The target is a NIPSNAP domain-containing protein from Actinomycetota.

Target sequence: MLLEIRRYTIVTGKRDEFIAWFESDVLPVMEAAGMRIVGQFVSDDDPDAFFYLRSFADTDERGRQYAAVYGSDLWKTTLAPYALALETDARVEVVTPTAGSALR

Starting nanobody, with both chains numbered sequentially: QVQLQESGGGLVQSGGSLRLSCAASRNISSDTPFGWYRQAPGNQRELVASIFAGNTTDYVDSVKGRFTISRDIAENTVYLQMNSLNPEDTAVYYCKGLYYLPDDPDIYWGKGTQVTVSS

Structure prediction before any mutation:
């Protein structure tokens, strides 16, 4: 299993709007491509920070699911414009579970 | 990693024109989303022009008809043609690109280029 810990900085004052869009429009596209979305979260300390976690079985599955989502016409024409406008920064950490991890 | 480098800024008189360039260190495609942003002192960075798949473009109202975003895939470069400039266009201009690659962040910014419009 590979887990992506993704942190985005959202345009100030727009985080609630972004979450609503992400949950209504982005999650279904990712899940239809087979992506496993573990959860999404807000920072208690940074009002502009949004996190979500997604997992992949291996690097081959990750590559295929990236192509299915980001290569889609829906993403390119409809979702990418909104992402460009609202996301000001992104940080991604790719991690692997330890032997004792409950999330595997 | 992707690096974005802006150029073409400078000092220009009101009514003048400038063309900004954003050179990308990785191949761009007709599908790679790009935006031009600007930040005046004391203000937030704001999106002014964007280009998406199929060369679809969008502009904020204050620059419509004056600014044109375009790209040259062969040169790995995105442009902002700025015409009929006025002092309110004075800002640092930044290029932003979205690259959806494994092991990379989605969002890349250039370091900016200063545009100063004198009255």
């Amino acid at each position: 299993m590979l887990l992506e810990i993704r942190r985005y900085t959202i345009v100030t004052g727009k985080r609630d709007e972004f979450i609503a869009w992400f949950e209504s429009d982005v999650l279904p596209v990712m899940e239809a491509a087979g992506m496993r979305i573990v959860g999404q979260f807000v920072s208690d300390d940074d009002p502009d920070a949004f996190f979500y976690l997604r997992s992949f079985a291996d690097t081959d599955e990750r590559g295929r699911q990236y192509a299915a989502v980001y290569g889609s016409d829906l993403w390119k024409t409809t979702l990418a414009p909104y992402a460009l406008a609202l996301e000001t920064d992104a940080r991604v950490e790719v991690v692997t579970p330890t032997a004792g991890s409950a999330l595997r | 990693q992707v690096q974005l480098q802006e150029s073409g800024g400078g000092l220009v008189q009101s009514g003048g024109s400038l063309r900004l360039s954003c050179a990308a260190s990785r191949n761009i495609s007709s599908d790679t989303p790009f935006g031009w942003y600007r930040q005046a002192p004391g203000n937030q960075r704001e999106l002014v022009a964007s280009i998406f798949a199929g060369n679809t473009t969008d502009y904020v109202d204050s620059v419509k008809g004056r600014f044109t975003i375009s790209r040259d895939i062969a040169e790995n470069t995105v442009y902002l043609q700025m015409n009929s400039l006025n002092p309110e266009d004075t800002a640092v201009y930044y290029c932003k690109g979205l690259y959806y690659l494994p092991d990379d962040p989605d969002i890349y910014w250039g370091k900016g280029t200063q545009v100063t419009v004198s009255s």

Every structure and binding effect described here is a computational prediction, not a measurement.

## Design 1: positions 35, 100, 105 and 107

Problem: The starting nanobody is our reference, the best design so far. Does predicted binding go down when it takes the substitutions G35R, Y100R, P105A and I107L?

Solution: Yes, it drops sharply. In CDR3, Arg100 still lies against target Tyr70 and Trp75 and forms a salt bridge with target Glu87, but it brings positive charge near target Arg6. Ala105 and Leu107 both lose touch with target Ala90. In CDR1, Arg35 presses against target Leu84 and Ala85, while the binder's Tyr37, Leu47 and Phe52 lose contacts there. The arginine may be crowding them out, though no single substitution can be blamed.

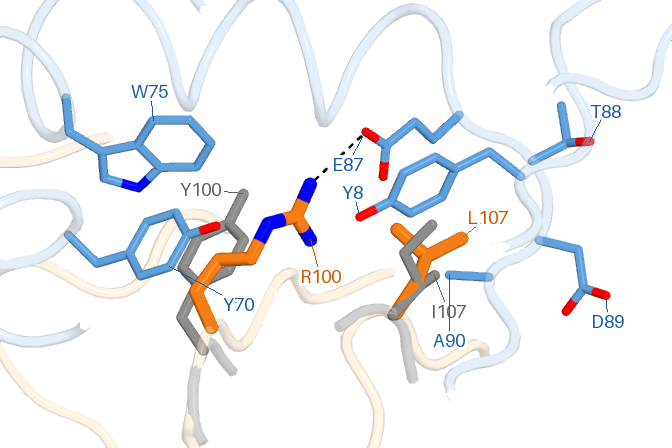
Y100R and I107L near target Tyr70, Trp75 and Glu87 to Ala90, with old side chains in gray, new ones in orange and target residues in blue. In every panel, a dashed line is a polar contact in that particular model; the text counts only contacts that most of the models share.

## Design 2: position 52

Problem: Is the F52R variant predicted to be a stronger binder?

Solution: No, it comes out weaker. Phe52 in CDR2 rests on Ala80, Pro81 and Leu84, a nonpolar face of a target helix. Arginine keeps Pro81 and hydrogen-bonds to the backbone of target Thr77, but leaves Ala80 and Leu84. The new bond apparently cannot repay the lost hydrophobic contact.

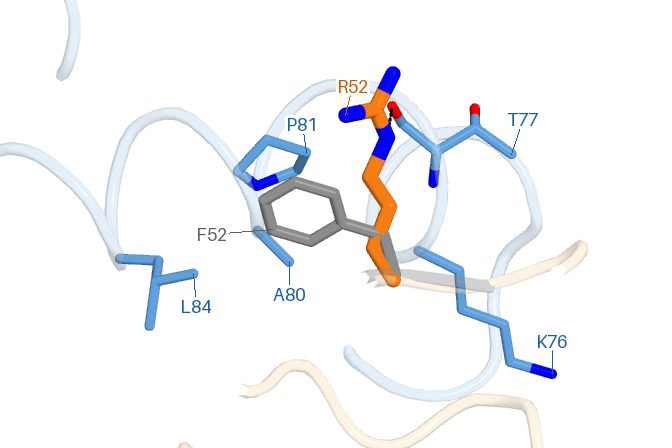
F52R beside target Thr77, Ala80, Pro81 and Leu84.

## Design 3: position 100

Problem: A colleague expects Y100P to bind more poorly than the reference. Does the prediction agree?

Solution: Yes, it does. The binder's Tyr100 lies against both Tyr70 and Trp75 of the target, whereas proline reaches only Tyr70. Its small ring probably covers too little of this aromatic patch, and it may also constrain the loop.

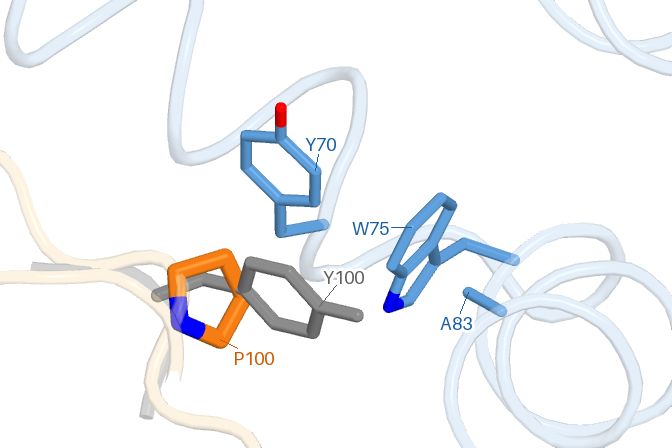
Y100P beside target Tyr70 and Trp75.

## Design 4: position 100

Problem: Is Y100I something I'd regret ordering?

Solution: No, predicted binding improves, and this becomes the reference. Isoleucine keeps the contacts with target Tyr70 and Trp75 and adds Tyr66, so a branched hydrophobic side chain seems to fit well among these rings. Elsewhere, binder Pro33 gains contact with target Leu84, and binder Leu47 leaves target Ala85.

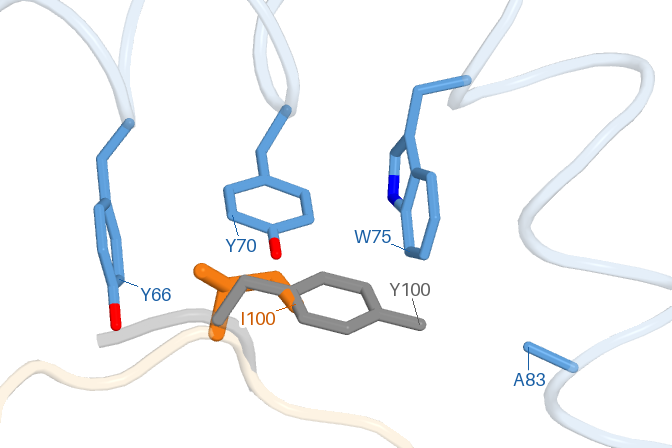
Y100I among target Tyr66, Tyr70 and Trp75.

## Design 5: positions 56 and 101

Problem: After T56R and L101I, does predicted binding go down?

Solution: No, it goes up, and both substitutions are carried forward. Thr56 in CDR2 has no lasting contact with the target, and arginine only grazes target Thr77 and Pro81. Position 101 in CDR3 stays clear of the target with either side chain. These contacts do little to explain the gain.

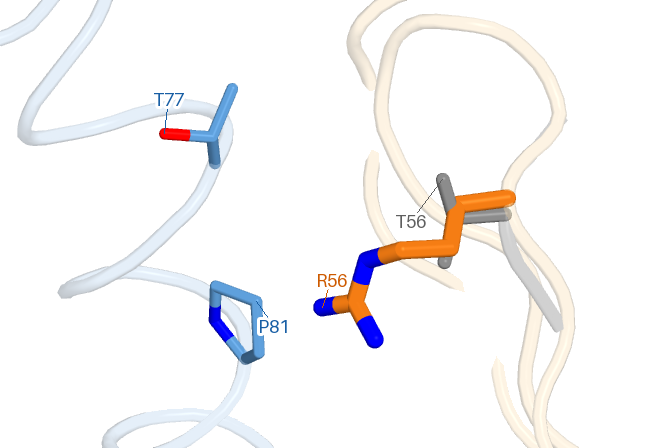
T56R near target Thr77 and Pro81.

## Design 6: position 103

Problem: Does D103W make a stronger binder in the model?

Solution: No, a weaker one. Asp103 in CDR3 forms a salt bridge with target Arg62. Tryptophan trades this for packing against target Leu2, Arg62 and Val94. The lost charge pair may matter, or the bulky ring may suit this part of the loop poorly.

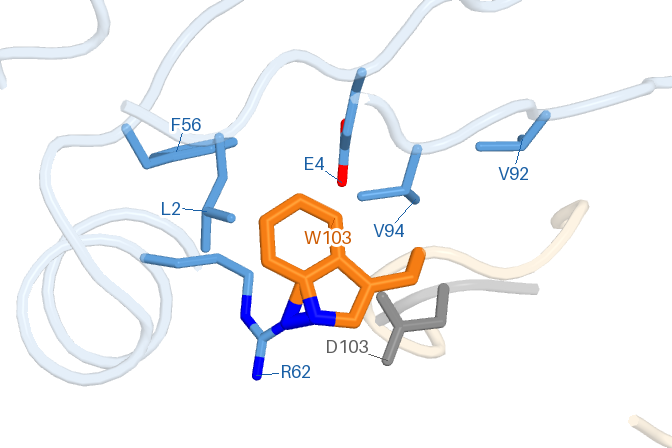
D103W near target Leu2, Arg62 and Val94.

## Design 7: positions 100 and 102

Problem: My colleague thinks I100V with P102R will bind more poorly than the reference. Is that so?

Solution: Yes, the pair is predicted to bind far more poorly. Valine keeps isoleucine's contacts with target Tyr66 and Tyr70. Arg102 gives up proline's packing on Tyr66 and bonds through its backbone to target Arg62. Binder Leu98 also loses target Ala83 and Leu84, and binder Pro105 loses target Ala90. Removing a rigid proline may unsettle CDR3, but the valine could contribute too.

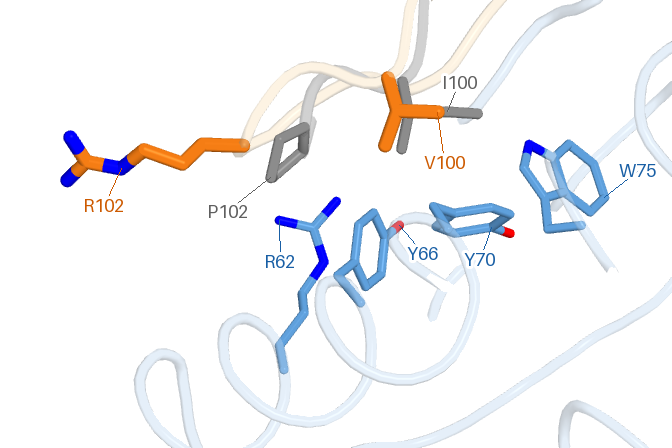
I100V and P102R near target Arg62, Tyr66 and Tyr70.

## Design 8: positions 56 and 107

Problem: Would I regret ordering R56Y with I107L?

Solution: Probably, since predicted binding gets worse. Tyr56 loses even arginine's light touch on target Thr77 and Pro81. Leu107 stays on target Glu87 and Asp89 but exchanges Ala90 for Thr88. A beta-branched side chain may sit better along this target strand, although the two substitutions cannot be separated here.

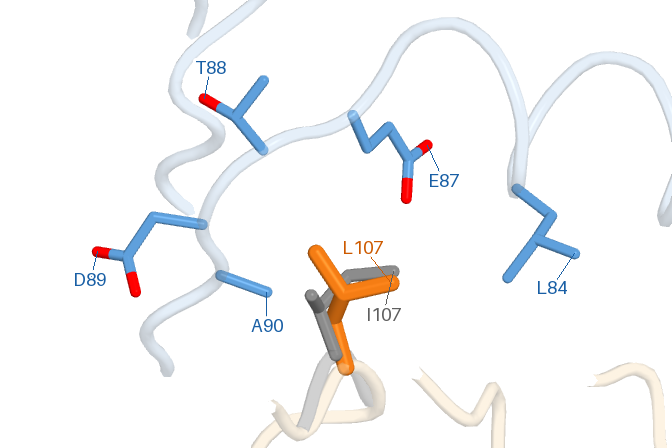
I107L along target Glu87, Thr88, Asp89 and Ala90.

## Design 9: positions 96, 98, 105 and 106

Problem: Does predicted binding fall with K96Q, L98M, P105W and D106L, all in CDR3?

Solution: Yes, steeply. Lys96 hydrogen-bonds to the backbone of target Leu84 and Glu87, and glutamine keeps only the Glu87 bond. Met98 preserves leucine's packing on target Ala83 and Leu84. Trp105 leaves the target strand at Ala90 to Val92 for Tyr70 and Trp75. Leu106 forfeits aspartate's salt bridge with target Arg6 and hydrogen bond with target Tyr8. Losing these polar anchors is a plausible cause, though none is tested alone.

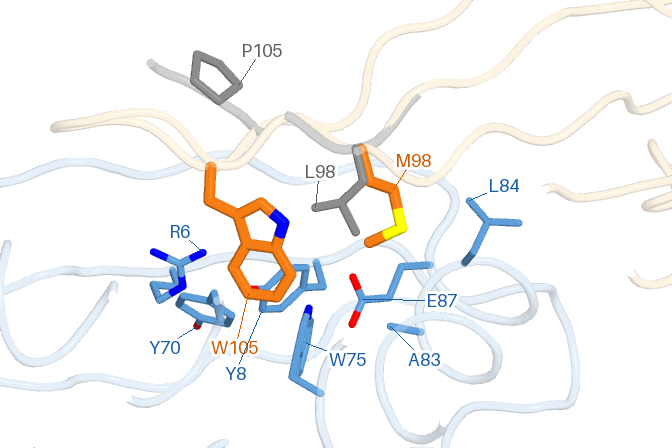
P105W and L98M near target Tyr70, Trp75, Ala83 and Leu84, with the old binder laid onto the new pose.

## Design 10: position 34

Problem: Is the F34L variant expected to bind more strongly?

Solution: No, it is predicted to bind about as well, so the reference keeps Phe34. Both side chains at this CDR1 position only brush target Leu84, leaving little at the interface to gain or lose.

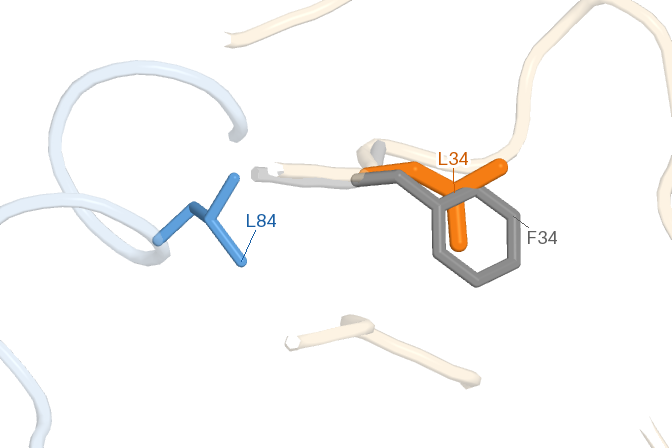
F34L near target Leu84.

## Design 11: positions 100, 103, 104 and 107

Problem: A colleague suspects that I100Y, D103G, D104L and I107V together weaken binding. Does the model agree?

Solution: No, it predicts stronger binding, and this becomes the reference. The restored Tyr100 leaves target Tyr66, lies against Tyr70 and Trp75, and now hydrogen-bonds to Trp75. Gly103 gives up the salt bridge with target Arg62, but its backbone bonds to target Glu4 and Tyr66. Position 104, previously only grazing the target, bonds through its backbone to target Arg6. Val107 keeps isoleucine's contacts, and binder Pro102 gains target Arg62.

Glycine's flexibility may let the loop settle closer, which would also suggest that bulk, more than lost charge, hurts Trp103. Still, the credit belongs to the whole set.

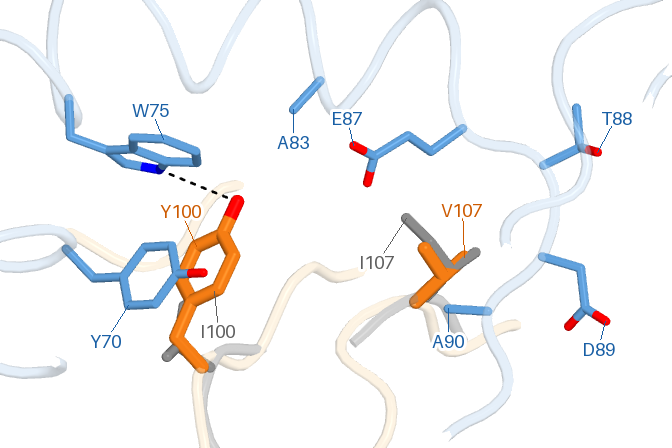
I107V and I100Y near target Tyr70, Trp75, Glu87, Asp89 and Ala90.

## Design 12: positions 56, 102, 103 and 105

Problem: Is the combination R56Y, P102Y, G103Q and P105L an order I'd regret?

Solution: Probably, as predicted binding is far worse. The model cannot place this variant reliably, so its contacts are unknown. In the reference, Arg56 now bonds to the backbone of target Thr77, Pro102 rests on target Arg62 and Tyr66, Gly103 supplies backbone hydrogen bonds, and Pro105 rests on target Ala90 and Val92. Replacing the glycine and both prolines may undo the shape of CDR3.

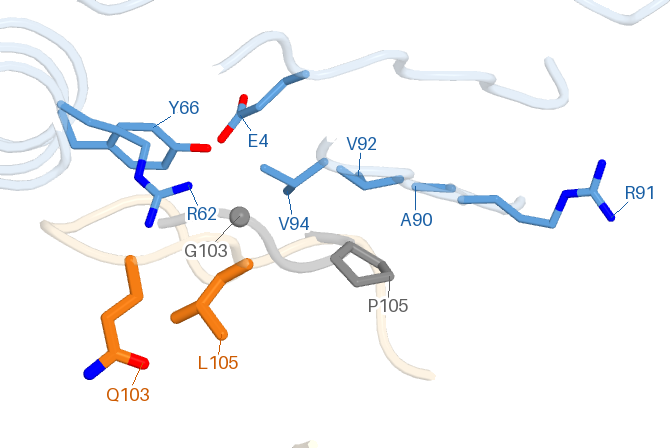
G103Q and P105L near target Glu4, Tyr66, Ala90 and Val92, with the variant laid onto the earlier design's pose.

## Design 13: position 101

Problem: After I101W, does predicted binding go down?

Solution: No, it stays level, and Ile101 remains. Like isoleucine, the much larger tryptophan only skims target Tyr66. This side chain seems to lie largely outside the interface.

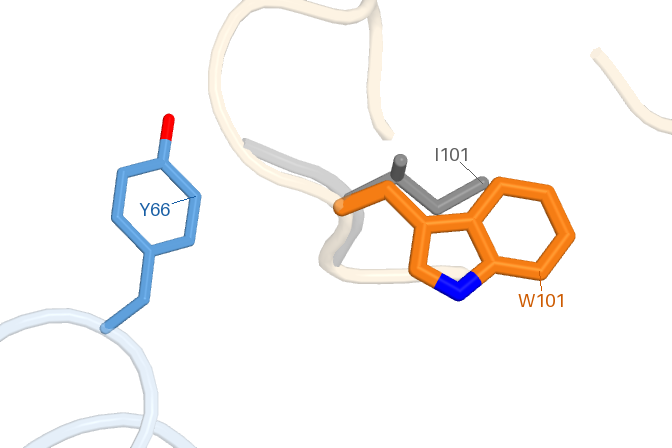
I101W near target Tyr66.

## Design 14: positions 98 and 100

Problem: Do L98F and Y100D give a stronger predicted binder?

Solution: No, a weaker one. Phe98 extends leucine's packing on target Ala83 and Leu84 to Trp75, Ala80 and Glu87. Asp100, however, keeps only target Tyr70, losing both the packing and the hydrogen bond with Trp75. A short, charged side chain on an aromatic patch is the likelier culprit, but Phe98 is not tested alone.

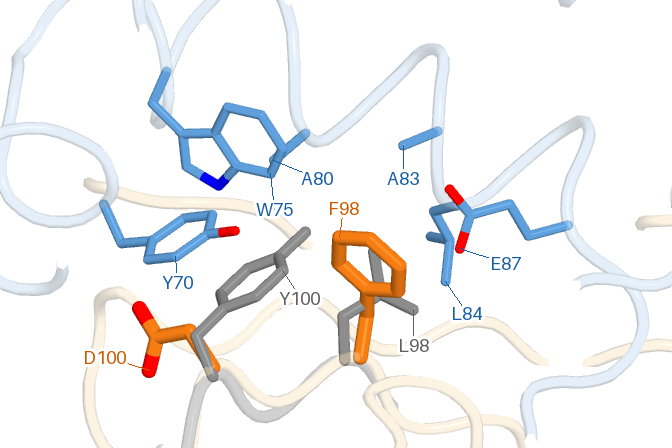
L98F and Y100D near target Tyr70, Trp75, Ala83 and Leu84.

## Design 15: positions 96, 100, 104 and 105

Problem: Is it true, as my colleague thinks, that K96S, Y100L, L104D and P105D bind more poorly than the reference when combined?

Solution: Yes, predicted binding is much poorer. Ser96 loses lysine's bonds to target Leu84 and Glu87, and Asp105 loses proline's hold on target Ala90 and Val92. Leu100 keeps target Tyr70 but not Trp75, and the backbone bond at 104 moves from target Arg6 to Arg62. The nanobody shifts, bringing its framework Gln44 into hydrogen bonds with target Ile10 and Thr12. These evidently do not make up for the lost CDR3 anchors.

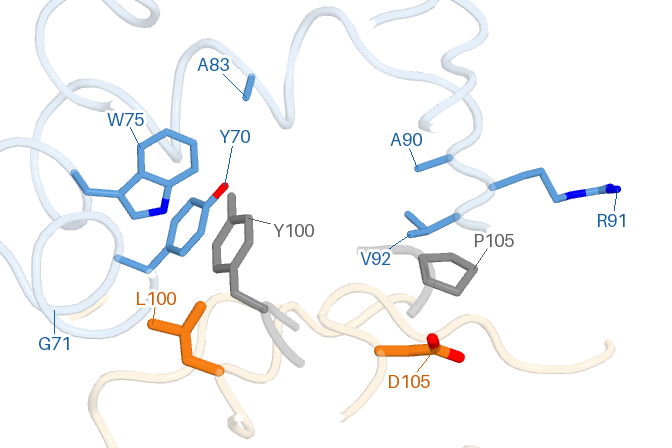
Y100L and P105D near target Tyr70, Trp75, Ala90 and Val92.

## Design 16: positions 98, 100, 102 and 103

Problem: Would I regret ordering L98V, Y100F, P102Y and G103R together?

Solution: Probably, because predicted binding falls a long way, and no trustworthy binding geometry emerges. The set shortens binder Leu98, which rests on target Ala83 and Leu84, and strips Tyr100 of its hydroxyl. Like design 12, it also puts larger residues in place of Pro102 and Gly103. That shared feature suggests, without proving, that the loop needs this pair.

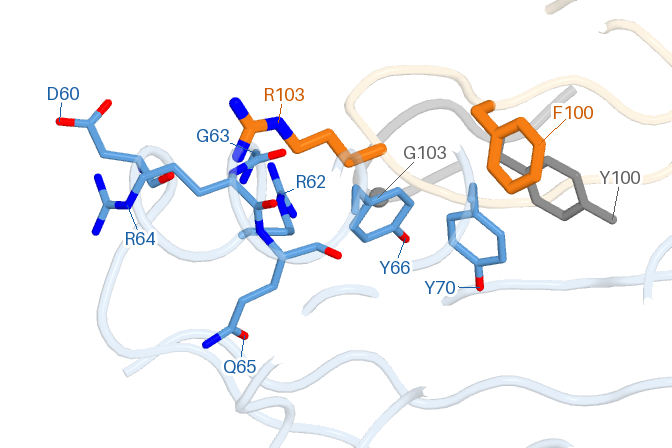
G103R and Y100F near target Arg62, Tyr66 and Tyr70, with the variant laid onto the earlier design's pose.

## Design 17: position 100

Problem: Does predicted binding go down with Y100R alone?

Solution: Yes, it goes down. Arginine still lies along target Tyr70 and Trp75 and gains a salt bridge with target Glu87. But it lacks tyrosine's hydrogen bond to Trp75 and sits near the positive target Arg6. Repulsion and the cost of burying a charge may outweigh the new bridge.

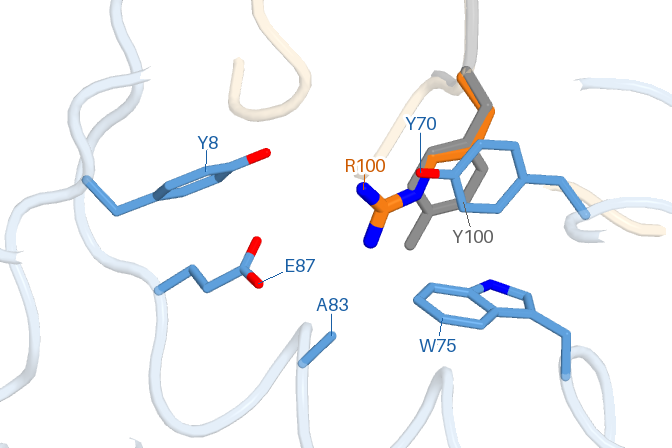
Y100R near target Tyr70, Trp75 and Glu87.

## Design 18: position 105

Problem: Is P105K a stronger binder in the model?

Solution: No, it comes out weaker. Lysine keeps proline's contact with target Ala90 and forms a salt bridge with target Asp89, but leaves Val92. The hydrogen bonds from binder Tyr100 to target Trp75, and from binder Gly103 to target Glu4 and Tyr66, also disappear. This suggests that Pro105 holds the rest of the loop in place.

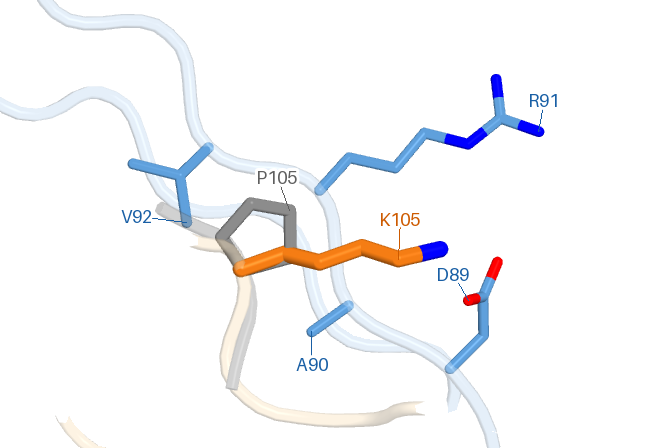
P105K beside target Asp89, Ala90 and Val92.

## Design 19: position 52

Problem: My colleague expects F52M to bind more poorly than the reference. Is that the prediction?

Solution: No, predicted binding is comparable, and Phe52 stays. Methionine keeps target Pro81 and Leu84 and adds Ala80, although binder Arg56 loses its bond to target Thr77. Together with F52R, this suggests that the site needs a nonpolar side chain, but not necessarily a ring.

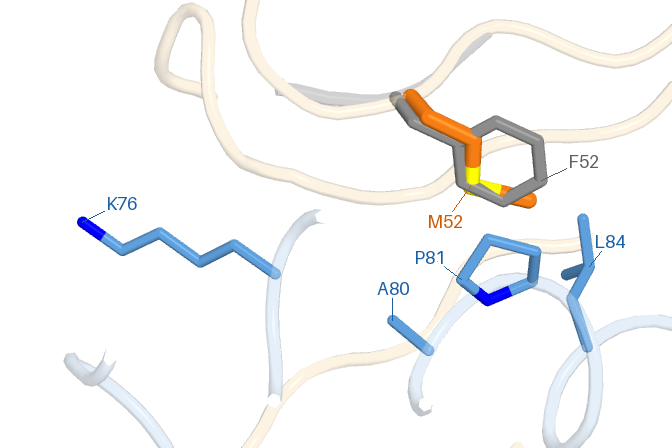
F52M against target Ala80, Pro81 and Leu84.

## The overall best design

Design 11 is the best of the run. It carries T56R, L101I, D103G, D104L and I107V, with position 100 back at tyrosine. It is predicted to bind far better than the starting nanobody, and its interface is modelled with confidence.

Final sequence: QVQLQESGGGLVQSGGSLRLSCAASRNISSDTPFGWYRQAPGNQRELVASIFAGNRTDYVDSVKGRFTISRDIAENTVYLQMNSLNPEDTAVYYCKGLYYIPGLPDVYWGKGTQVTVSS

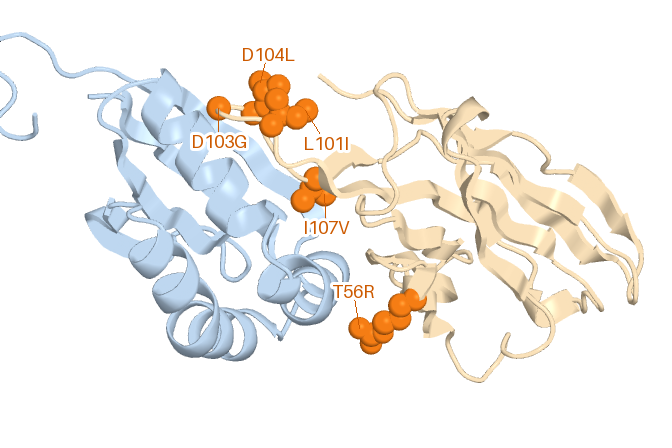
The final complex, with the target in pale blue, the binder in pale orange and the side chains that differ from the start as orange spheres.

## What this target wants

The predictions favor nonpolar cover for the target helix around Pro81 and Leu84, with phenylalanine or methionine at binder position 52 and leucine at 98. Polar anchors surround this patch in the best design: binder Tyr37 and Lys96 bond to the target backbone, and binder Asp31 pairs with target Lys76, though Tyr37 and Asp31 are never varied.

Against target Tyr70 and Trp75, position 100 does best with an uncharged, substantial side chain. Isoleucine is favored in the starting loop, and tyrosine serves in the remodelled one. Proline and arginine each lower predicted binding there.

The rest of CDR3 appears to depend on shape. The predictions favor Pro102, Gly103 and Pro105, with the backbone at 103 and 104 bonding to target Glu4, Tyr66 and Arg6. They also favor keeping Asp106 against target Arg6 and Tyr8, and valine or isoleucine at 107 along the target strand, though that evidence comes from combined substitutions. Positions 34 and 101 tolerate the hydrophobic swaps tried.

Avoid bulk at 103, replacing the prolines at 102 and 105, and charge at 52 or 100. In these predictions, a new salt bridge or hydrogen bond does not pay when it costs hydrophobic packing or the fit of the loop.